# Mutating a minibinder against a Marinomonas methyltransferase-related protein

The target is a methylated-DNA-protein-cysteine methyltransferase-related protein from unclassified Marinomonas.

Target sequence: MSNQAMEQFKLVLFTQLHHIPKGELITYGGLAKRSGQANYARQVGRILKMLPKDTELPWFRVVKSNYEIAFEQDSDAYIRQKTLLEAEGWLIKGQKIKKA

Starting binder: MSIIEELKEIRADLRREAEEVSGAYRRLERLAERARRRGRRERYRRLRRMINGLLKILAPILQAMIDVSMEIEDAREAEREANQ

Predicted structure:
């Protein structure tokens, strides 16, 4: 993908991410599709990992297609995502995300 | 006032601007979806053009907020290093 095409994808991606409501989830593939490149689920993951830790974009609402947290349970990213999801009323058991 | 506090205030200002643009963006999205479901193809096309125009406004604000957040992160690291 050209540098110009990747930058355009990122702009659309951040806009779509911004609009994911509190209390809802989207998969990496779903966000990729909504952002215009349905086959870019891995690229979505890479882009989201580059966001600053205290970003106001709701990266934590993005999950694997099986509705699990993608990060290892002892990682900082897992802990941050779990904390933020719990604050929105989700129950987290291991990798699994359940409606409370 | 510290650089970190000033940057947080700037980010809060950007967030408020983003939310105002987001309001218009969401309303246009709902109108476009309604037009699509009703088979109003020309109205749908016009609304999509308006939505794309708002993307050109909103996305730079969101990018600016990311950039400010990165600068806050850098400033915090510098303060930790200075305090060692």
């Amino acid at each position: 993908m050209s540098n110009q095409a990747m930058e355009q994808f990122k702009l659309v991606l951040f806009t779509q991410l911004h609009h994911i409501p509190k209390g809802e989830l989207i998969t990496y593939g779903g966000l990729a599709k909504r952002s215009g490149q349905a086959n870019y689920a891995r690229q979505v993951g890479r882009i989201l990992k580059m966001l600053p830790k205290d970003t106001e974009l709701p990266w934590f609402r993005v999950v694997k297609s099986n509705y699990e947290i993608a990060f290892e349970q002892d990682s900082d990213a897992y802990i941050r995502q779990k904390t933020l999801l719990e604050a929105e009323g989700w129950l987290i058991k291991g990798q699994k995300i359940k409606k409370a | 006032m510290s650089i970190i506090e000033e940057l947080k205030e700037i980010r809060a200002d950007l967030r408020r601007e983003a939310e105002e643009v987001s309001g218009a963006y969401r309303r246009l999205e709902r109108l476009a979806e309604r037009a699509r479901r009703r088979g109003r193809r020309e109205r749908y096309r016009r609304l999509r053009r308006m939505i794309n125009g708002l993307l050109k406004i909103l996305a730079p604000i969101l990018q600016a907020m990311i950039d400010v957040s990165m600068e806050i992160e850098d400033a915090r690291e510098a303060e930790r290093e200075a305090n060692q």

Every structure and binding effect here is a computed prediction rather than a measurement.

## Step 1: L58->M + E73->Q

On the binder's helix 2, L58 grazes target T15, H18 and H19, and E73 grazes target P52 and K53. Is this pair an upgrade?

No, it is a predicted downgrade, so the starting design remains the parent. M58 rests against target H19, and Q73 meets P52 and hydrogen-bonds to the K53 backbone. Binder Y25, however, loses target T15, which may outweigh those gains.

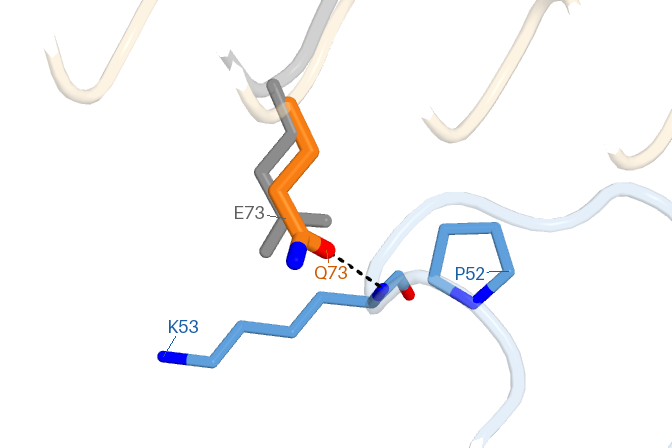
E73->Q beside target P52 and K53, with the old side chain gray, the new one orange and target residues blue. Each close-up shows one of several predicted models, with close polar atoms joined by dashes; a bond that most other predictions lack is treated as absent in the text.

## Step 2: R26->L + M65->R

Binder R26, on helix 1, leans on target H19, and M65, on helix 2, on target E56. Is this a gain-of-affinity pair?

No, predicted affinity is about unchanged, and the parent stays. L26 keeps the H19 contact, while R65 adds a salt bridge to target E56, perhaps too exposed to water to be worth much.

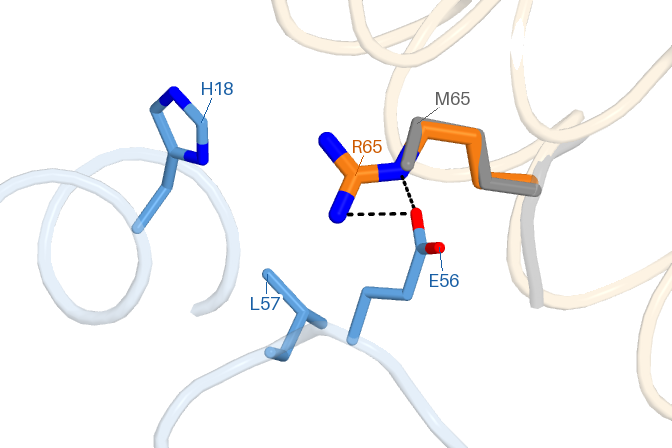
M65->R with target H18, E56 and L57.

## Step 3: L55->T + K56->Q

On helix 2, binder L55 touches target V12, and K56 has no lasting partner. Does this pair favour or disfavour binding?

It favours predicted binding, and this design becomes the parent. T55 contacts both target V12 and T15, and Q56 brushes Q8. The shorter threonine may let the helix sit closer, though either mutation could be responsible.

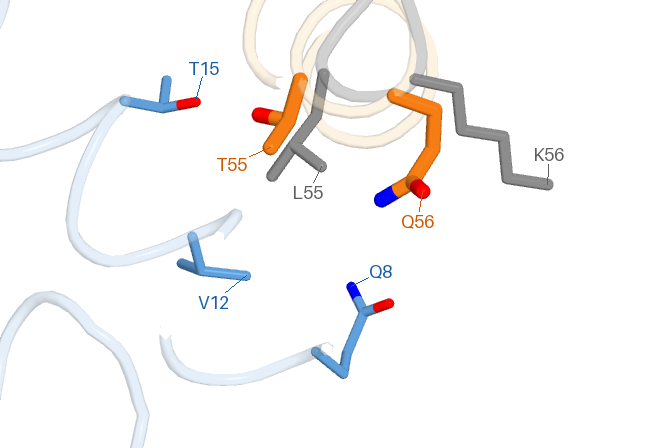
L55->T + K56->Q with target Q8, V12 and T15.

## Step 4: R11->A + R15->V + E73->K

On helix 1, binder R11 forms salt bridges with target D54 and E56, and R15 with E56. In this parent, E73 touches target P52 and hydrogen-bonds to the K53 backbone, close to the like-charged D54. Is this set an upgrade?

No, it is a large predicted downgrade. A11 and K73 lose their partners, and V15 only rests against target E56. Stripping the salt bridges from this acidic loop is the likely cost.

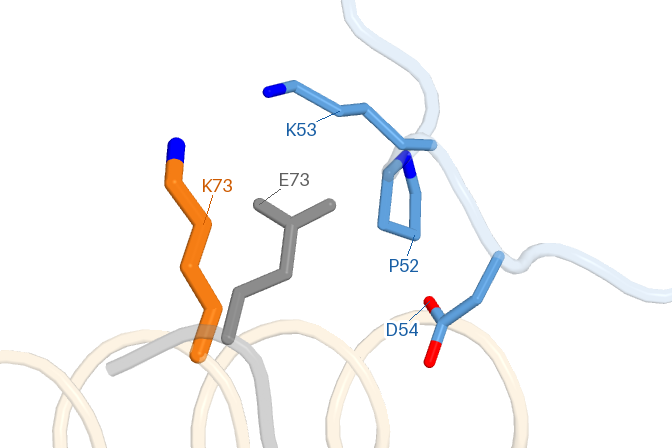
E73->K with target P52, K53 and D54.

## Step 5: A59->W + I66->Y + S69->F

Along helix 2, binder A59 touches target L11, I66 nestles among target F14, L51, P52 and L57, and S69 meets P52. Do these aromatics raise affinity?

No, predicted affinity falls sharply, and the binder has no reliable placement. Three large rings probably overfill a closely fitting face.

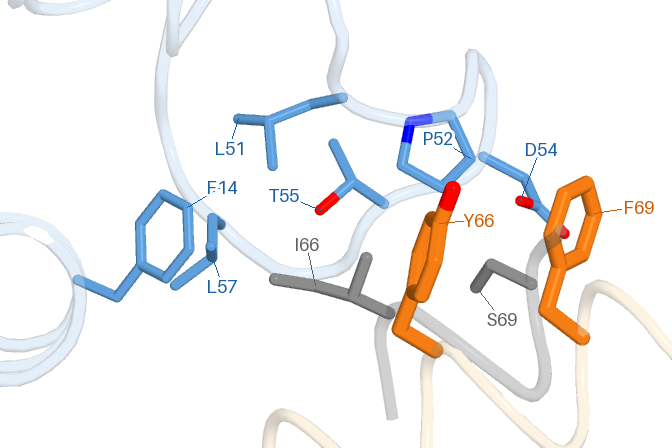
I66->Y + S69->F with target F14, L51, P52 and L57.

## Step 6: R15->H + A59->V + I66->L

Binder R15 pairs with target E56, A59 touches target L11, and I66 fills the hydrophobic patch around target F14. Does this set favour or disfavour binding?

It strongly disfavours predicted binding. The binding geometry is uncertain, so contacts cannot explain the result. Histidine is shorter than arginine and mostly neutral, and the other two mutations may disturb a close fit.

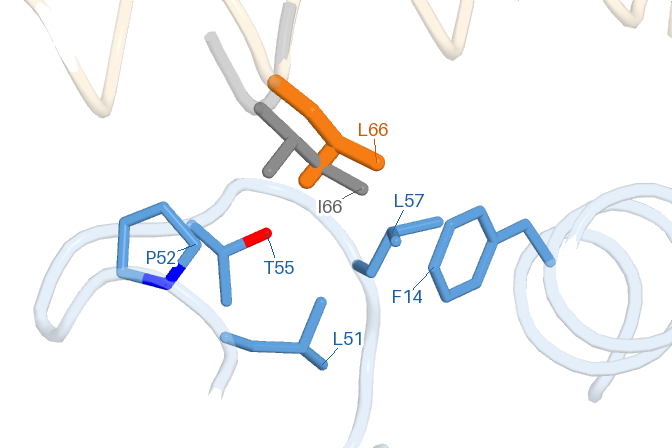
I66->L with target F14, L51, P52 and L57.

## Step 7: E19->Q + S22->L + E73->K

On helix 1, binder E19 has no stable contact in this parent, while S22 hydrogen-bonds to target H18 and H19. E73 binds the target K53 backbone. Is this set an upgrade?

No, it is a steep predicted downgrade, with no dependable docking arrangement. Leucine cannot make serine's side-chain hydrogen bonds, a plausible cause that cannot be separated from the other mutations.

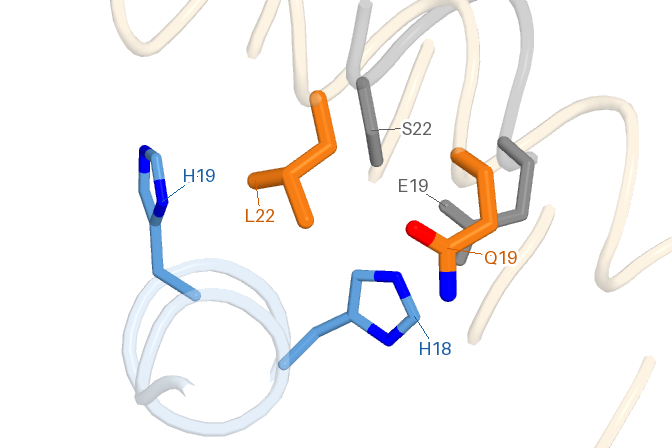
S22->L + E19->Q with target H18 and H19.

## Step 8: R11->H + Q56->Y + L62->F

Binder R11 bridges to target D54 and E56, Q56 skims target Q8, and L62, on helix 2, lies against target F14, H18 and L57. Is there a gain of affinity?

No, predicted affinity drops greatly. H11 loses both salt bridges, and Y56 still only skims Q8. F62 adds target T15, but binder I66 loses target L57, suggesting that the ring crowds its neighbour.

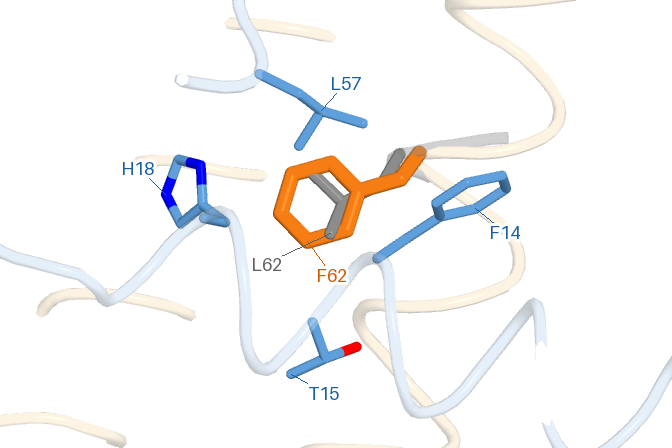
L62->F with target F14, T15, H18 and L57.

## Step 9: Y25->V + R34->E + E73->D

On helix 1, binder Y25 covers target T15 and H19 and hydrogen-bonds to Q16, while R34 has no regular partner. E73 meets target P52 and K53. Does this set favour or disfavour binding?

It heavily disfavours predicted binding. D73 keeps the K53 hydrogen bond, binder R11 gains one to the target D54 backbone, and E34 stays unengaged. V25 scarcely reaches H19, and binder S22, R26 and T55 all lose packing, so the tyrosine may support this whole region.

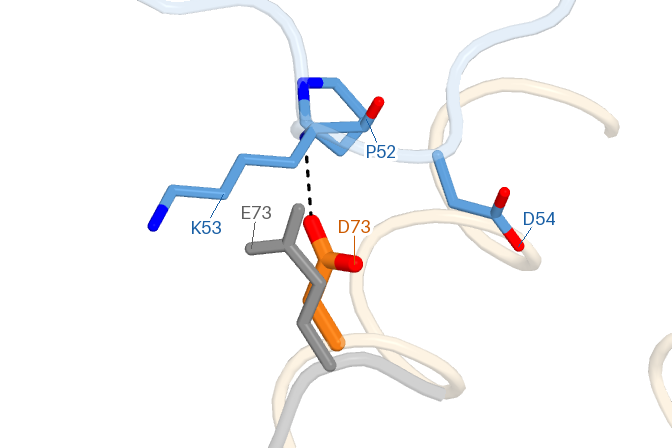
E73->D with target P52, K53 and D54.

## Step 10: Y25->Q + Q63->I

Binder Y25 spans target T15, Q16 and H19, and Q63, on helix 2, grazes target F14. Is this pair an upgrade?

No, it is a predicted downgrade. I63 gains target L11 and F14. Q25 hydrogen-bonds to target H19 but gives up T15 and Q16, and binder S22 loses H19. The added hydrophobic contact apparently cannot repay those losses.

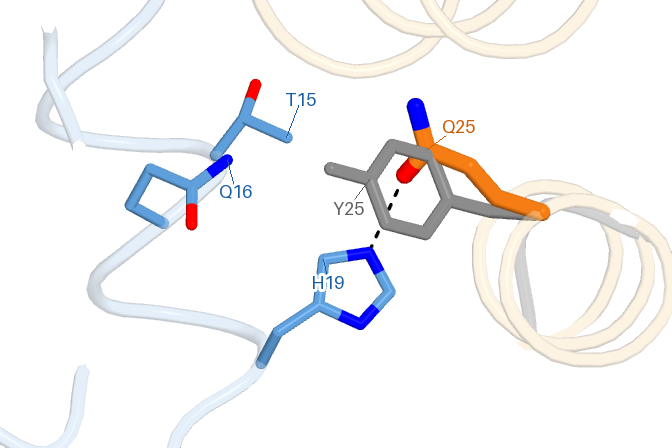
Y25->Q with target T15, Q16 and H19.

## Step 11: L58->A + A59->G + R76->K

On helix 2, binder L58 lightly touches target T15, H18 and H19, A59 meets target L11, and R76 forms a salt bridge with target D54. Is this a gain-of-affinity set?

Yes, predicted affinity improves, and this is the new parent. A58 only brushes T15 and K76 loses the salt bridge, but the G59 backbone hydrogen-bonds to target T15. Binder Q56 now hydrogen-bonds to target Q8, and P60 reaches target L11. Smaller side chains probably let the helices draw together.

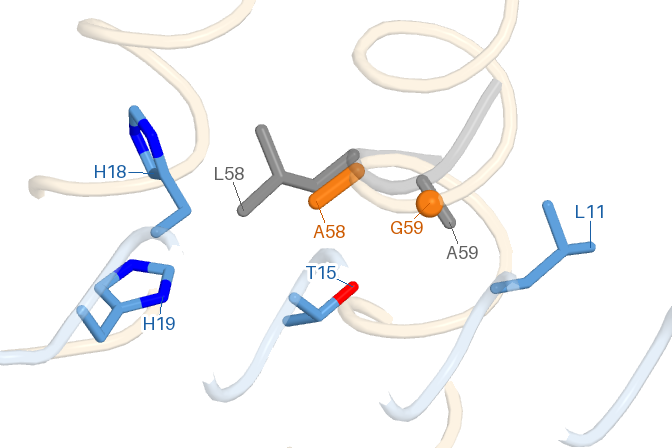
A59->G + L58->A with target L11, T15, H18 and H19.

## Step 12: Y25->F + E73->D

Binder Y25 contacts target T15 and H19 and hydrogen-bonds to Q16, while E73 engages target P52 and the K53 backbone. Does this pair favour or disfavour binding?

It disfavours predicted binding. F25 keeps the ring contacts but lacks the hydroxyl for Q16. The shorter D73 loses P52 and K53 yet stays near the negative target D54. Either lost hydrogen bond could matter.

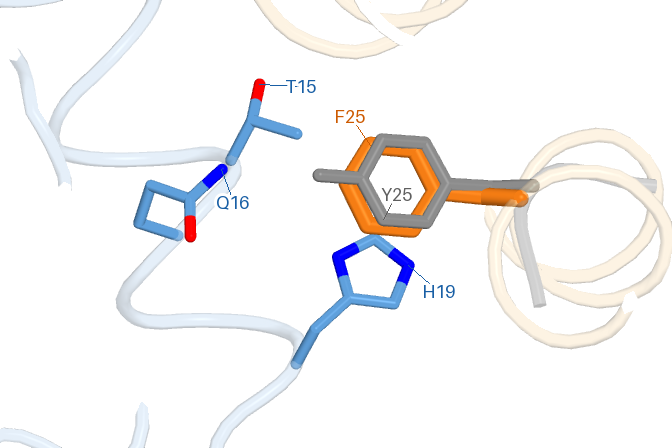
Y25->F with target T15, Q16 and H19.

## Step 13: R15->E + S69->A

Binder R15 forms a salt bridge with target E56, and S69 sits against target P52. Is this pair an upgrade?

No, it is a major predicted downgrade. A69 preserves its contact, whereas E15 puts a negative charge beside target E56. Turning attraction into repulsion is the likelier cause.

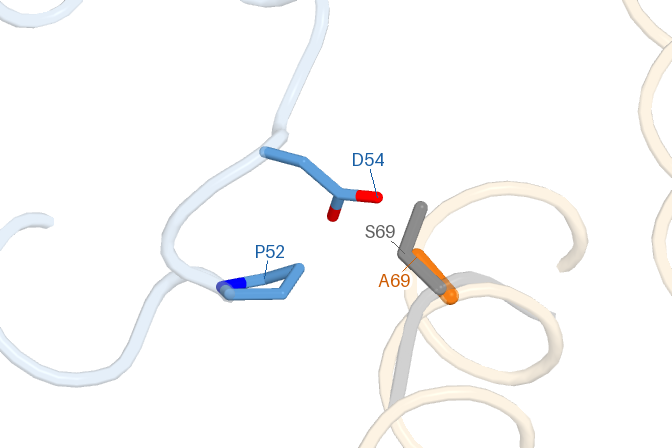
S69->A with target P52 and D54.

## Step 14: I51->V + P60->T + E73->D

On helix 2, binder I51 makes no sustained contact, P60 touches target L11, and E73 engages target P52 and K53. Is there a gain of affinity?

No, predicted affinity stays about level, and the parent is kept. V51 remains unengaged, T60 only grazes L11, and D73 again loses P52 and K53. New contacts from binder T55 and A58 to target T15, and from Q63 to target F14, may compensate. Since D73 is tolerated here, the missing hydroxyl becomes the stronger suspect in step 12.

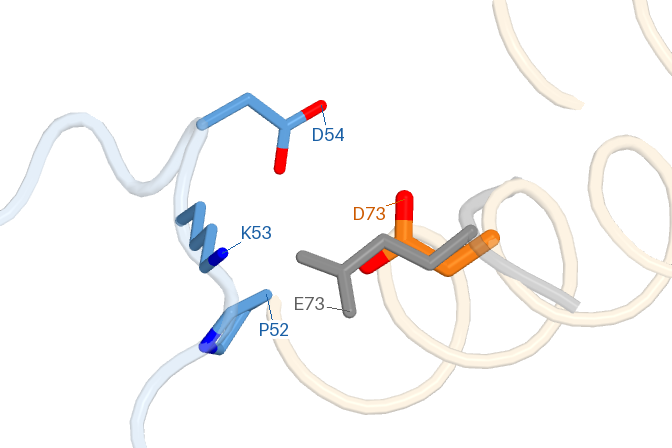
E73->D with target P52, K53 and D54.

## Step 15: R15->P + I66->F + E73->Q

Binder R15 pairs with target E56, I66 fits among target F14, L51, P52 and L57, and E73 holds the target K53 backbone. Does this set favour or disfavour binding?

It greatly disfavours predicted binding. P15 loses the salt bridge and may distort helix 1. F66 trades target L57 for M50, and Q73 disengages. Binder Q63 gains target F14, apparently too little to compensate.

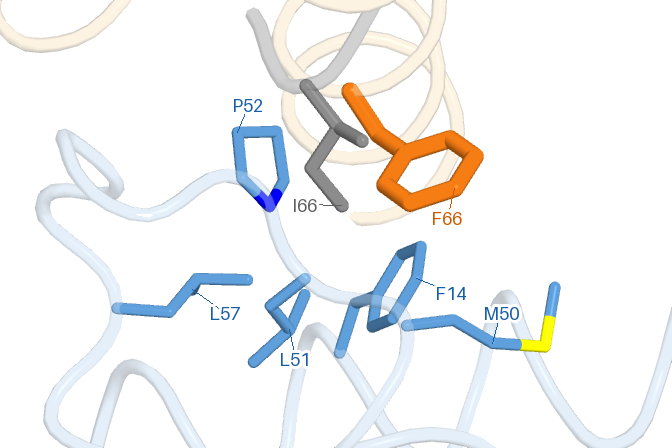
I66->F with target F14, M50, L51, P52 and L57.

## Step 16: R11->H + R15->H + Y25->D

In this parent, binder R11 bridges to target D54 and R15 to target E56, while Y25 spans target T15, Q16 and H19. Is this set an upgrade?

No, it is a large predicted downgrade. Both histidines touch E56 without forming salt bridges, D25 retains only H19, and binder S22 and R26 lose their packing there. Helix 1 seems to lose both anchors, despite extra contacts from helix 2.

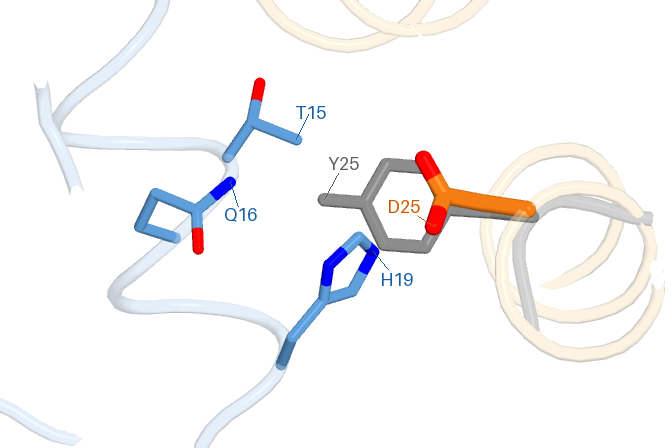
Y25->D with target T15, Q16 and H19.

## Step 17: L31->M + Q56->K + G59->A

Binder L31, on helix 1, has no settled target contact. Q56 hydrogen-bonds to target Q8, and the G59 backbone to target T15. Is this a gain-of-affinity set?

No, predicted affinity falls steeply. M31 stays unengaged, and both hydrogen bonds disappear. A59 touches target L11 while binder P60 loses it, suggesting that even a methyl group holds the helices apart.

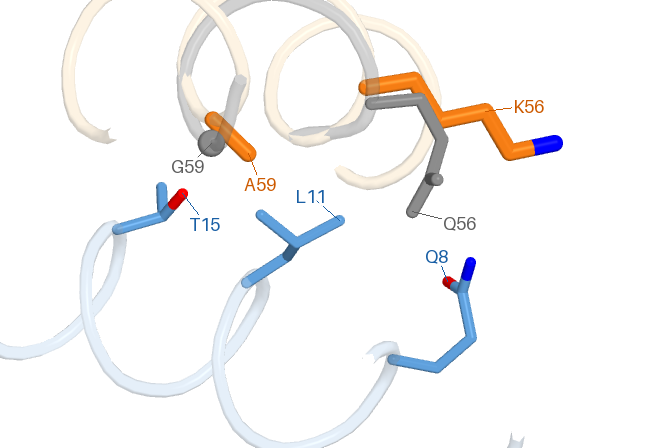
G59->A + Q56->K with target Q8, L11 and T15.

## Step 18: Y25->T + A58->V + S69->D

Binder Y25 engages target T15, Q16 and H19, A58 brushes T15, and S69 touches target P52. Does this set favour or disfavour binding?

It strongly disfavours predicted binding. T25 keeps only H19, V58 presses against T15, and D69 retains P52. Binder K76 replaces R11 in the salt bridge to target D54. Losing the tyrosine probably hurts, as may adding an acid near the acidic loop.

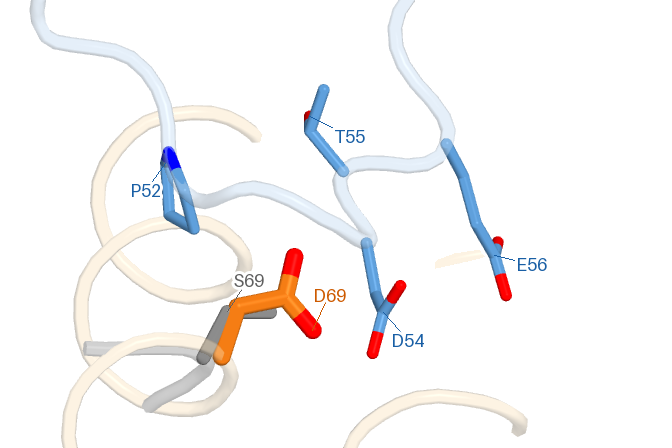
S69->D with target P52, D54 and E56.

## Step 19: R15->H + Y25->L + I66->F

Binder R15 pairs with target E56, Y25 spans target T15, Q16 and H19, and I66 occupies the patch around target F14. Is this set an upgrade?

No, it is a severe predicted downgrade, leaving the binder's position unresolved. Disturbing three well-connected residues together is the probable reason.

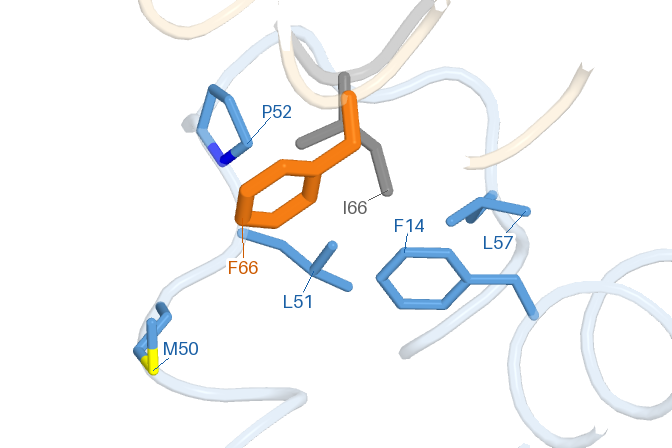
I66->F with target F14, M50, L51, P52 and L57.

## The resulting design

The best design comes from step 11 and carries L55->T + K56->Q + L58->A + A59->G + R76->K. It is predicted to bind far better than the start, with a confidently modelled interface.

Final binder: MSIIEELKEIRADLRREAEEVSGAYRRLERLAERARRRGRRERYRRLRRMINGLTQIAGPILQAMIDVSMEIEDAKEAEREANQ

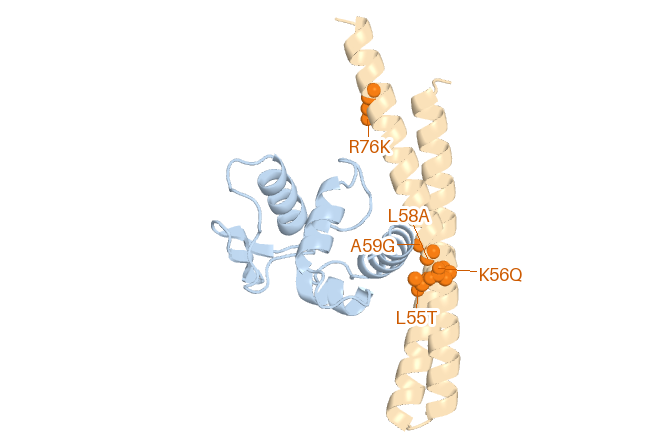
The final complex, with the target pale blue, the binder pale orange and side chains that differ from the start as orange spheres.

## What this target wants

Because mutations come in groups, preferences at single positions are inferences. On binder helix 1, the predictions favour arginines at 11 and 15 for target D54 and E56, a small polar serine at 22 for target H18 and H19, and tyrosine at 25, with its ring on target T15 and H19 and its hydroxyl at Q16.

On helix 2, they favour a close approach to target Q8, L11, V12 and T15, using threonine at 55, glutamine at 56, alanine at 58 and glycine at 59. Leucine at 62 and isoleucine at 66 suit the hydrophobic patch around target F14 and L57, while S69, M70 and E73 border target P52. Binder positions 26, 60, 65 and 76 appear more forgiving.

The predictions argue against removing or reversing the charges at binder 11 and 15, replacing Y25, adding a side chain at 59, or putting aromatic rings at 62 and 66.